# Sequence changes in a nanobody against a Rotaria protein-disulfide reductase

The target was a protein-disulfide reductase from Rotaria, possibly a single domain of it.

Target sequence: MATKFRDLLGESLLEVNTDQTSETYRKVPTSELENKVVAIYFSAHWCGPCQNFTPKLADCYMNVQSELHDRFDIVFVSSDNDEKSFEEYFQTMPWKAIPYSGSLMFLSIK

Starting nanobody, numbered sequentially along the chain: EVQLVESGGGQVETGGSLRLSCQASGSLSDIKYVAWFRQRPGKEREFVATIYIRSGKITYGSSVKGRFTISRDNAKSTVYLQMNSLKPEDTAVYYCYANLSGSRSWGQGTQVTVSS

Here is the predicted structure of the unmutated complex.
């Protein structure tokens, strides 16, 4: 399972840094997804429908995390046109993301 | 392990305000985040608000944004939920929740009733 996530998503992921205000993101190893059910969320800051959906998904995510003992996670894959838009949008999300450079590679393979 | 005790629930008229408190049995510094959830009669539990202890980062559930404010007092090991502009649909049991590395804690809940 973890090897498949690493092959799909890369060696490391980003999460919003909830430990410090001075650093927006921190890197975590993709192995943190081991033994979890993972949803892949393709989205972008410019996407109007996504702007309405993402807060609702975040509410759901917080509910699920409180009950399932970290057996579920979401990984954001950005279609944003620049890294600033990616960063601004990802800060509204409580889950993980592929680094912006990895998102470009992931989407280009498809 | 941390124990959580909620207080401040009660009955209030529509448009009124209440402040809920959640006191932790130890220092908040051992906690990653404290959250409030609520369960309305016949409904599933829903997310209300979160505060991450180390960064102070706050997130609100979509149904309460703009009306509720979460805050903390580290010296008292307490997290607060200020609820303003209350509506009958805010009637629920409110639960405090703490996420720690390796464990999770729930309070027993406090009833909030908003009358017409």

All structures and outcomes were computed rather than measured, with the effect of each swap inferred from how a structure prediction rated the interface.

1. Swapping the nanobody's serine 55 to aspartate and arginine 104 to alanine made predicted affinity much lower. Ser55, in CDR2, had hydrogen-bonded to the backbone of target Thr18 and rested against Asp19 and Gln20, while Arg104, in CDR3, only grazed the target. The new design could not be placed reliably. A carboxylate beside target Asp19 may have been repelled, although neither swap was tested alone.

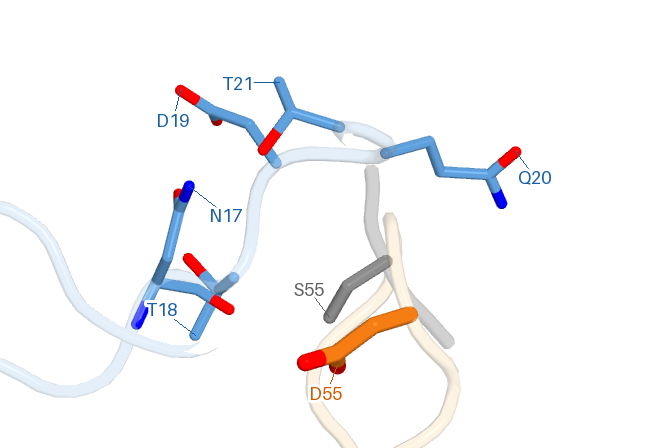
Serine 55 to aspartate near target Thr18, Asp19 and Gln20, with the old side chain gray, the new one orange and target residues blue. In every panel, a dashed line is a polar contact in that particular model; only those that persist from model to model count as bonds in the text.

2. Arginine 54 to histidine, with tyrosine 97 to glutamine, had a strongly negative predicted effect. In the starting design, still the current lead, Arg54 of CDR2 lay against target Asp19 and Tyr97 of CDR3 against target Ser66. No dependable binding geometry emerged afterward. Losing a positive charge near an acid, or an aromatic packing surface, could each have contributed.

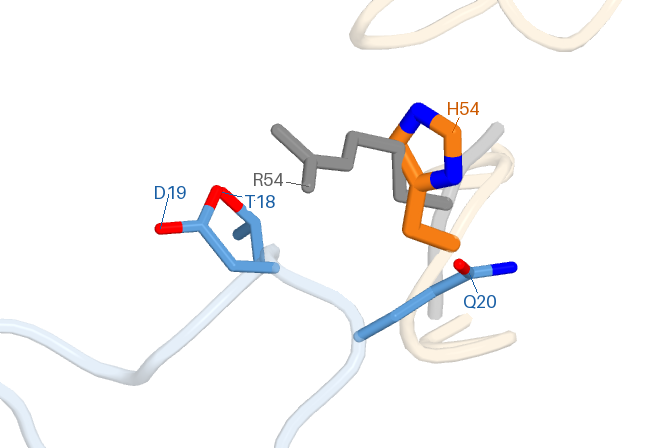
Arginine 54 to histidine beside target Thr18, Asp19 and Gln20.

3. With threonine 50 to leucine and tyrosine 52 to arginine, both in CDR2, the modelled interface deteriorated sharply. Thr50 had brushed target Met62, and Tyr52 had leaned on target Thr18. The new arrangement was too uncertain to show whether the extra bulk at 50 or the charge at 52 was responsible.

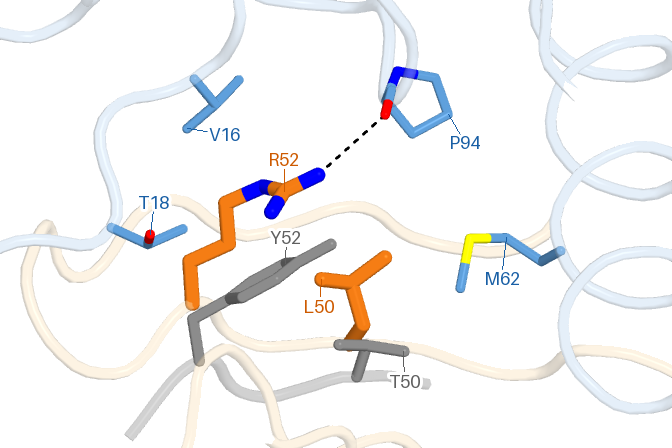
Threonine 50 to leucine and tyrosine 52 to arginine, with target Val16, Thr18, Met62 and Pro94.

4. Serine 55 to threonine and tyrosine 97 to isoleucine were together expected to reduce affinity greatly. The original residues had met target Thr18 and Ser66, respectively, and the variant had no trustworthy placement. Both replacements branch close to the backbone, which may have been awkward at these contacts.

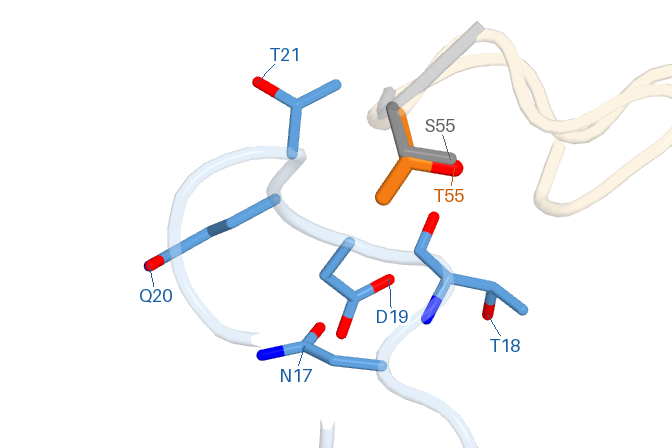
Serine 55 to threonine, overlaid on the earlier design's pose, with target Asn17 through Thr21.

5. Two CDR3 swaps, serine 101 to proline and arginine 104 to lysine, left predicted affinity about the same. Position 101 made no lasting contact as either residue. Lys104 hydrogen-bonded to the backbone of target Ser66, where arginine had only skimmed Gln65, Ser66 and His69. The added bond brought no evident net benefit, and the swaps were not kept.

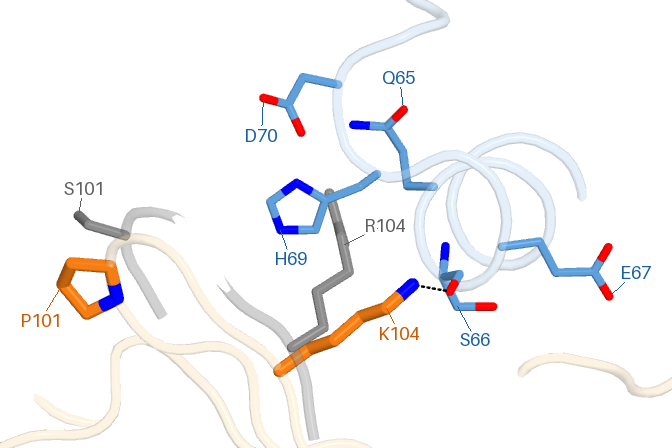
Serine 101 to proline and arginine 104 to lysine, with target Gln65, Ser66 and His69.

6. The predicted effect of tyrosine 52 to tryptophan with arginine 54 to lysine was roughly neutral. Trp52 still lay on target Thr18 and Lys54 on target Asp19, though the nanobody's Ser55 lost its contact with Asp19. Keeping an aromatic ring and a positive charge apparently preserved the local chemistry. The starting design remained the current lead.

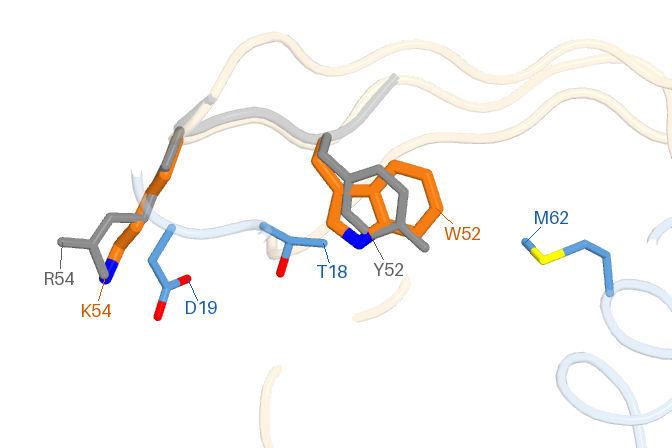
Tyrosine 52 to tryptophan and arginine 54 to lysine, with target Thr18, Asp19 and Met62.

7. Pairing tyrosine 52 to tryptophan with lysine 57 to tyrosine gave far lower predicted affinity. Lys57, in CDR2, had rested on target Val16, and the new complex was poorly defined. Because Trp52 had been tolerated in design 6, suspicion fell on the ring at 57, although the two designs also differed at position 54.

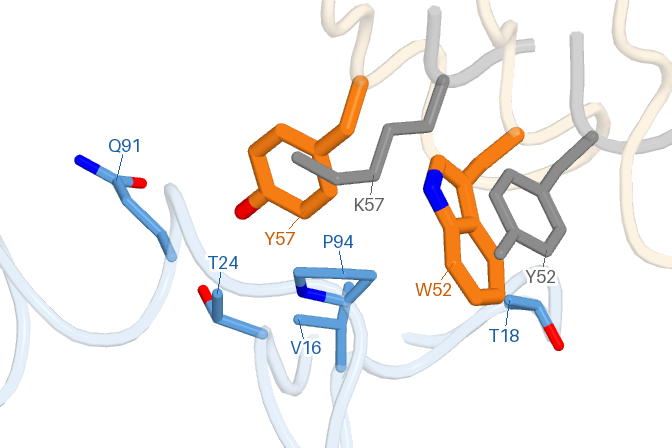
Tyrosine 52 to tryptophan and lysine 57 to tyrosine, with target Val16, Thr18, Thr24, Gln91 and Pro94.

8. Tyrosine 33 to lysine and tyrosine 52 to histidine made the modelled interface deteriorate severely. Tyr33, in CDR1, had lightly touched target Met62, while Tyr52 met target Thr18. No new contacts could be assigned with confidence. Replacing both rings with more polar side chains may have removed useful nonpolar surface.

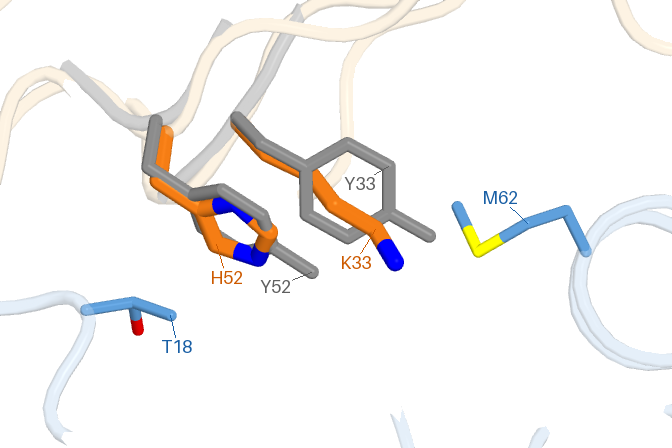
Tyrosine 33 to lysine and tyrosine 52 to histidine, overlaid on the earlier design's pose, with target Thr18 and Met62.

9. Aspartate 30 to serine and tyrosine 52 to leucine were together expected to enhance affinity greatly. The nanobody shifted on the target: where Tyr52 had met Thr18, Leu52 settled against Thr92, Met93 and Pro94, a patch plausibly suited to an aliphatic side chain. Ser30, in CDR1, just reached target Thr18, whereas aspartate had made no consistent contact. Elsewhere, the nanobody's Lys32 and Arg54 gained packing against target Val16, and its Tyr33 against target Pro94. In exchange, Arg54 left target Asp19, framework Phe37 left target Asn63, and framework Arg45 lost its salt bridge to target Glu67. The benefit probably reflected this whole rearrangement and could not be assigned to one swap. Both were carried forward in the current lead.

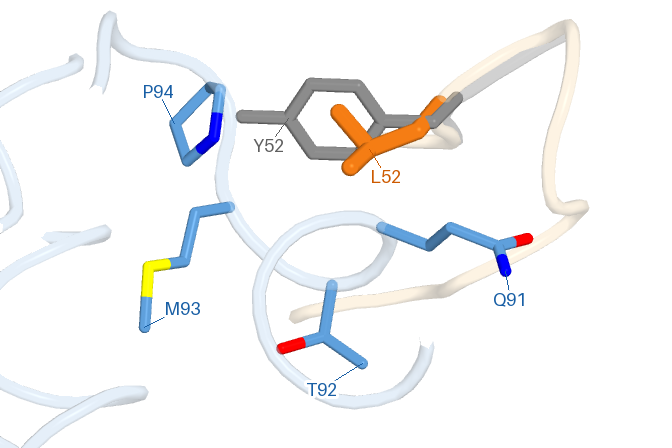
Tyrosine 52 to leucine, with the earlier binder overlaid on the new pose, beside target Gln91, Thr92, Met93 and Pro94.

10. After arginine 54 to lysine and lysine 57 to histidine, predicted affinity was higher. Arg54 had hydrogen-bonded to the target backbone at Asn17, Asp19, Ser22 and Glu23. Lys54 kept only the bond to Asn17, and packed against target Val16 and Thr24 but no longer Gln20. His57 lay on target Thr92, as lysine had. These contacts did not explain the gain. The design became the current lead, retaining both swaps.

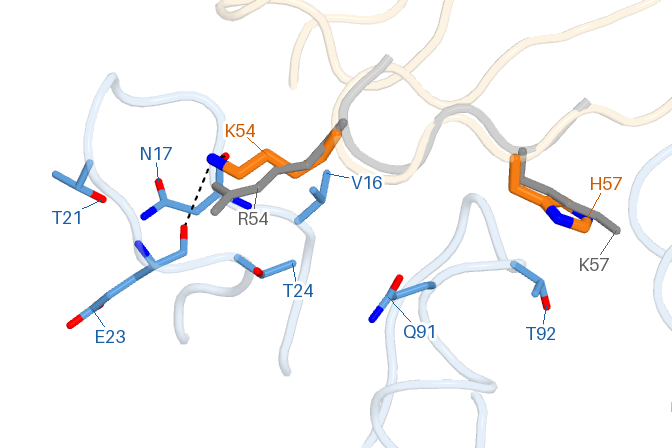
Arginine 54 to lysine and lysine 57 to histidine, with target Val16, Asn17, Thr24 and Thr92.

11. Isoleucine 31 to histidine, combined with threonine 59 to glycine, had a large negative predicted effect. Ile31, in CDR1, had made glancing contact with target Thr18, and Thr59, in CDR2, had sat against target Pro55. The variant's position was uncertain. Glycine removes a side chain and loosens the backbone, which offered one explanation, but His31 could also have mattered.

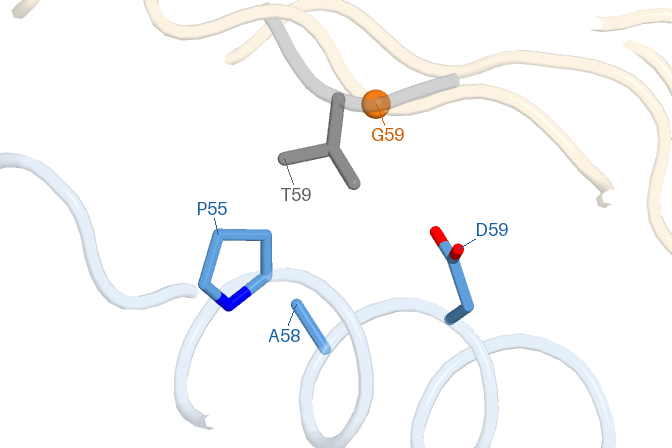
Threonine 59 to glycine near target Pro55, Ala58 and Asp59.

12. Swapping tyrosine 33 to leucine and histidine 57 to arginine lowered predicted affinity steeply. In the current lead, Tyr33 nestled among target Tyr61, Met62 and Pro94, and His57 touched target Thr92. No reliable complex was obtained. Leucine may have covered that hydrophobic patch less well than a ring, or the long arginine may have fitted poorly.

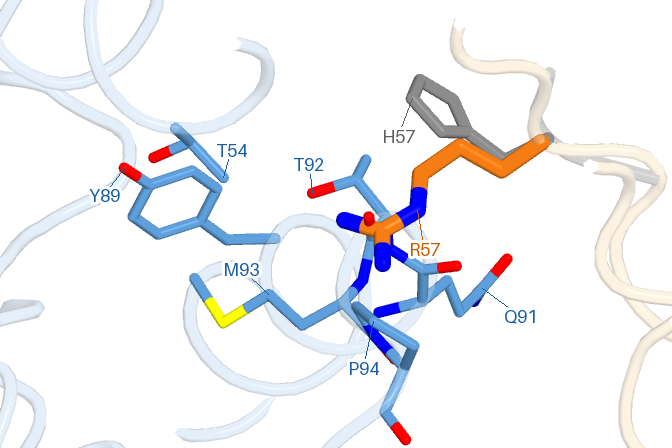
Histidine 57 to arginine, overlaid on the earlier design's pose, near target Gln91, Thr92, Met93 and Pro94.

13. Histidine 57 to glutamine and arginine 104 to glutamine were expected to reduce affinity. Gln57 preserved the contact with target Thr92. Gln104, like arginine, packed against and hydrogen-bonded to target His69, but it lacked arginine's bond to the backbone of target Gln65. The shorter reach at 104 was a plausible cause, though the swap at 57 could not be excluded.

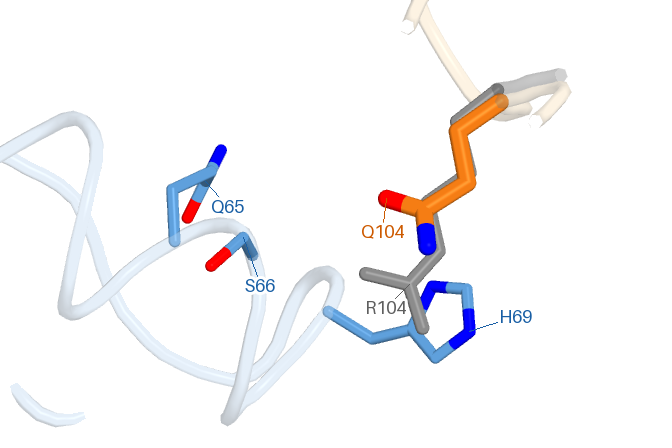
Arginine 104 to glutamine beside target Gln65, Ser66 and His69.

14. With tyrosine 33 to tryptophan and glycine 102 to lysine, predicted affinity was essentially unchanged. Trp33 retained the packing against target Tyr61, Met62 and Pro94 and also reached Gln65, suggesting that this patch accepted a larger aromatic ring. In CDR3, Gly102 had grazed target Asp70, and Lys102 merely brushed target Glu32 and His69. Neither swap was carried forward.

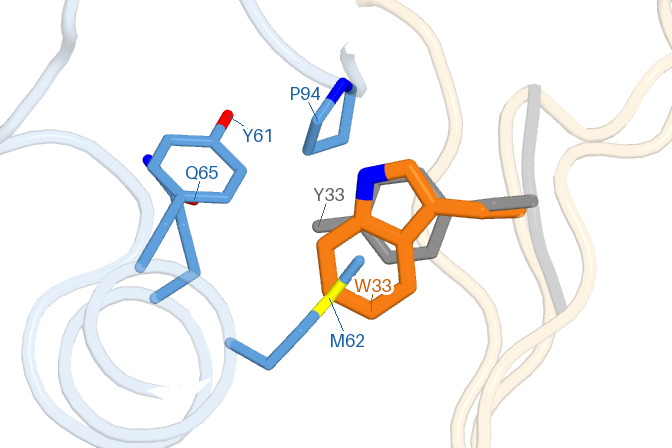
Tyrosine 33 to tryptophan among target Tyr61, Met62, Gln65 and Pro94.

15. Lysine 32 to asparagine, with serine 55 to threonine, caused a marked deterioration of the modelled interface. Lys32, in CDR1, had formed a salt bridge with target Glu15 and lain along Val16, while Ser55 hydrogen-bonded to the backbone of target Gln91. The new geometry was unresolved. Short, neutral asparagine cannot form a salt bridge, but Thr55 may also have contributed.

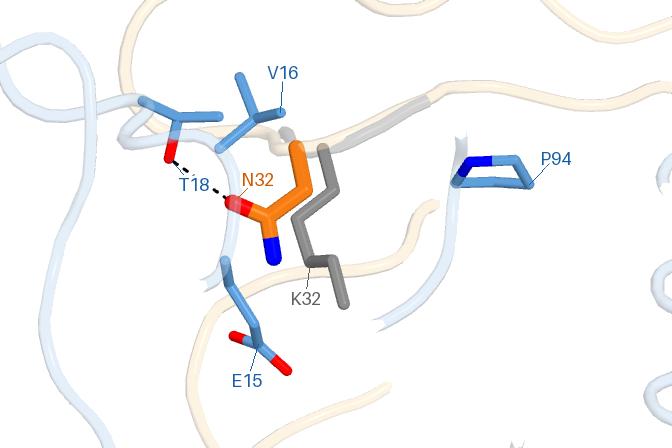
Lysine 32 to asparagine near target Glu15, Val16, Thr18 and Pro94.

16. For tyrosine 33 to isoleucine with serine 55 to threonine, predicted affinity was much lower. Ile33 still touched target Met62 and Pro94 but lost Tyr61, whereas Thr55 kept serine's packing and hydrogen bond with target Gln91. Two unchanged nanobody residues also suffered: Lys32 lost its salt bridge to target Glu15, and Lys54 its bond to the backbone of target Asn17. This fitted a need for a ring at 33, although threonine could have disturbed its neighbours while keeping its own contacts.

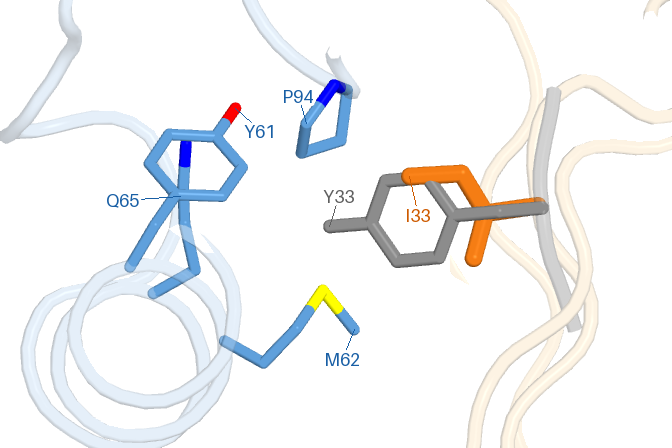
Tyrosine 33 to isoleucine among target Tyr61, Met62, Gln65 and Pro94.

17. The predicted effect of serine 29 to proline and lysine 54 to glutamate was strongly negative. Ser29, in CDR1, had hydrogen-bonded to target Gln20, and Lys54 to the backbone of target Asn17. The variant found no convincing orientation. Proline lacks serine's hydroxyl, and glutamate reverses the charge beside a target loop containing Asp19 and Glu23, so either could have been responsible.

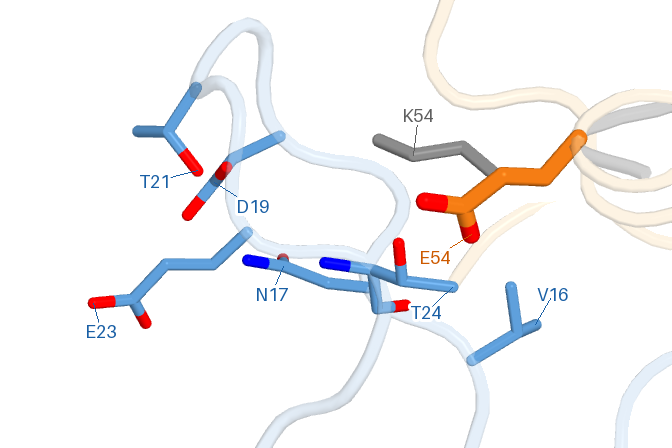
Lysine 54 to glutamate, overlaid on the earlier design's pose, with target Val16, Asn17, Asp19, Glu23 and Thr24.

18. Leucine 52 to histidine and histidine 57 to tyrosine were expected to reduce affinity substantially. Leu52 had covered target Thr92, Met93 and Pro94, with His57 also against Thr92, and the new contacts could not be established. A polar ring at 52 or a larger one at 57 may have fitted poorly. Each had appeared in an earlier design with much lower predicted affinity, but neither was tried alone.

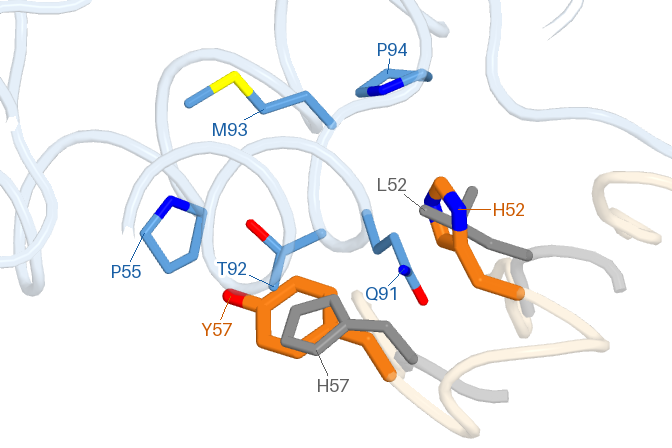
Leucine 52 to histidine and histidine 57 to tyrosine, with target Pro55, Thr92, Met93 and Pro94.

The best design overall was design 10, with far higher predicted affinity than the start and a confidently modelled interface. It carried aspartate 30 to serine, tyrosine 52 to leucine, arginine 54 to lysine and lysine 57 to histidine.

Final nanobody sequence: EVQLVESGGGQVETGGSLRLSCQASGSLSSIKYVAWFRQRPGKEREFVATILIKSGHITYGSSVKGRFTISRDNAKSTVYLQMNSLKPEDTAVYYCYANLSGSRSWGQGTQVTVSS

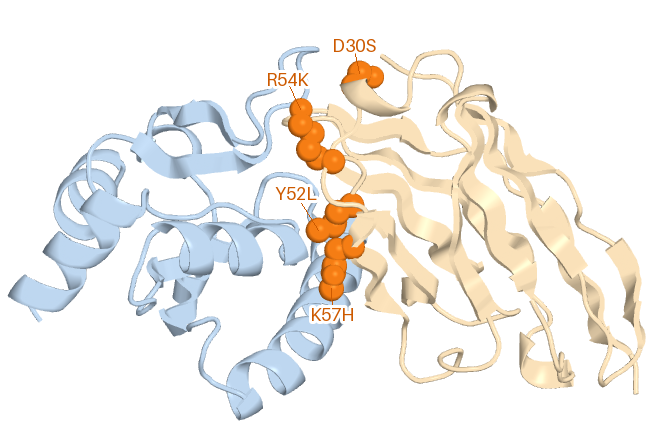
The whole final complex, with the target pale blue, the binder pale orange and the side chains that differ from the start as orange spheres.

Because swaps always came in pairs, the preferences at single positions remained inferences. The predictions favored nonpolar packing around target Pro94: leucine at binder position 52 against target Thr92, Met93 and Pro94, and tyrosine or tryptophan at 33 against target Tyr61, Met62 and Pro94. Framework Phe37, Phe47 and Trp106 added aromatic packing along the target helix bearing Met62 and Ser66.

Around this core, the predictions favored a binder with Lys32 paired to target Glu15, a positive residue at 54 by the backbone of target Asn17, a small serine at 55 by target Gln91, histidine at 57 on target Thr92, and a long arginine at 104 spanning target Gln65 and His69. They argued against aliphatic or charged replacements at 33, histidine or arginine at 52, acids at 54 or 55, threonine at 55, tyrosine or arginine at 57, and loss of the positive charge at 32 or 104.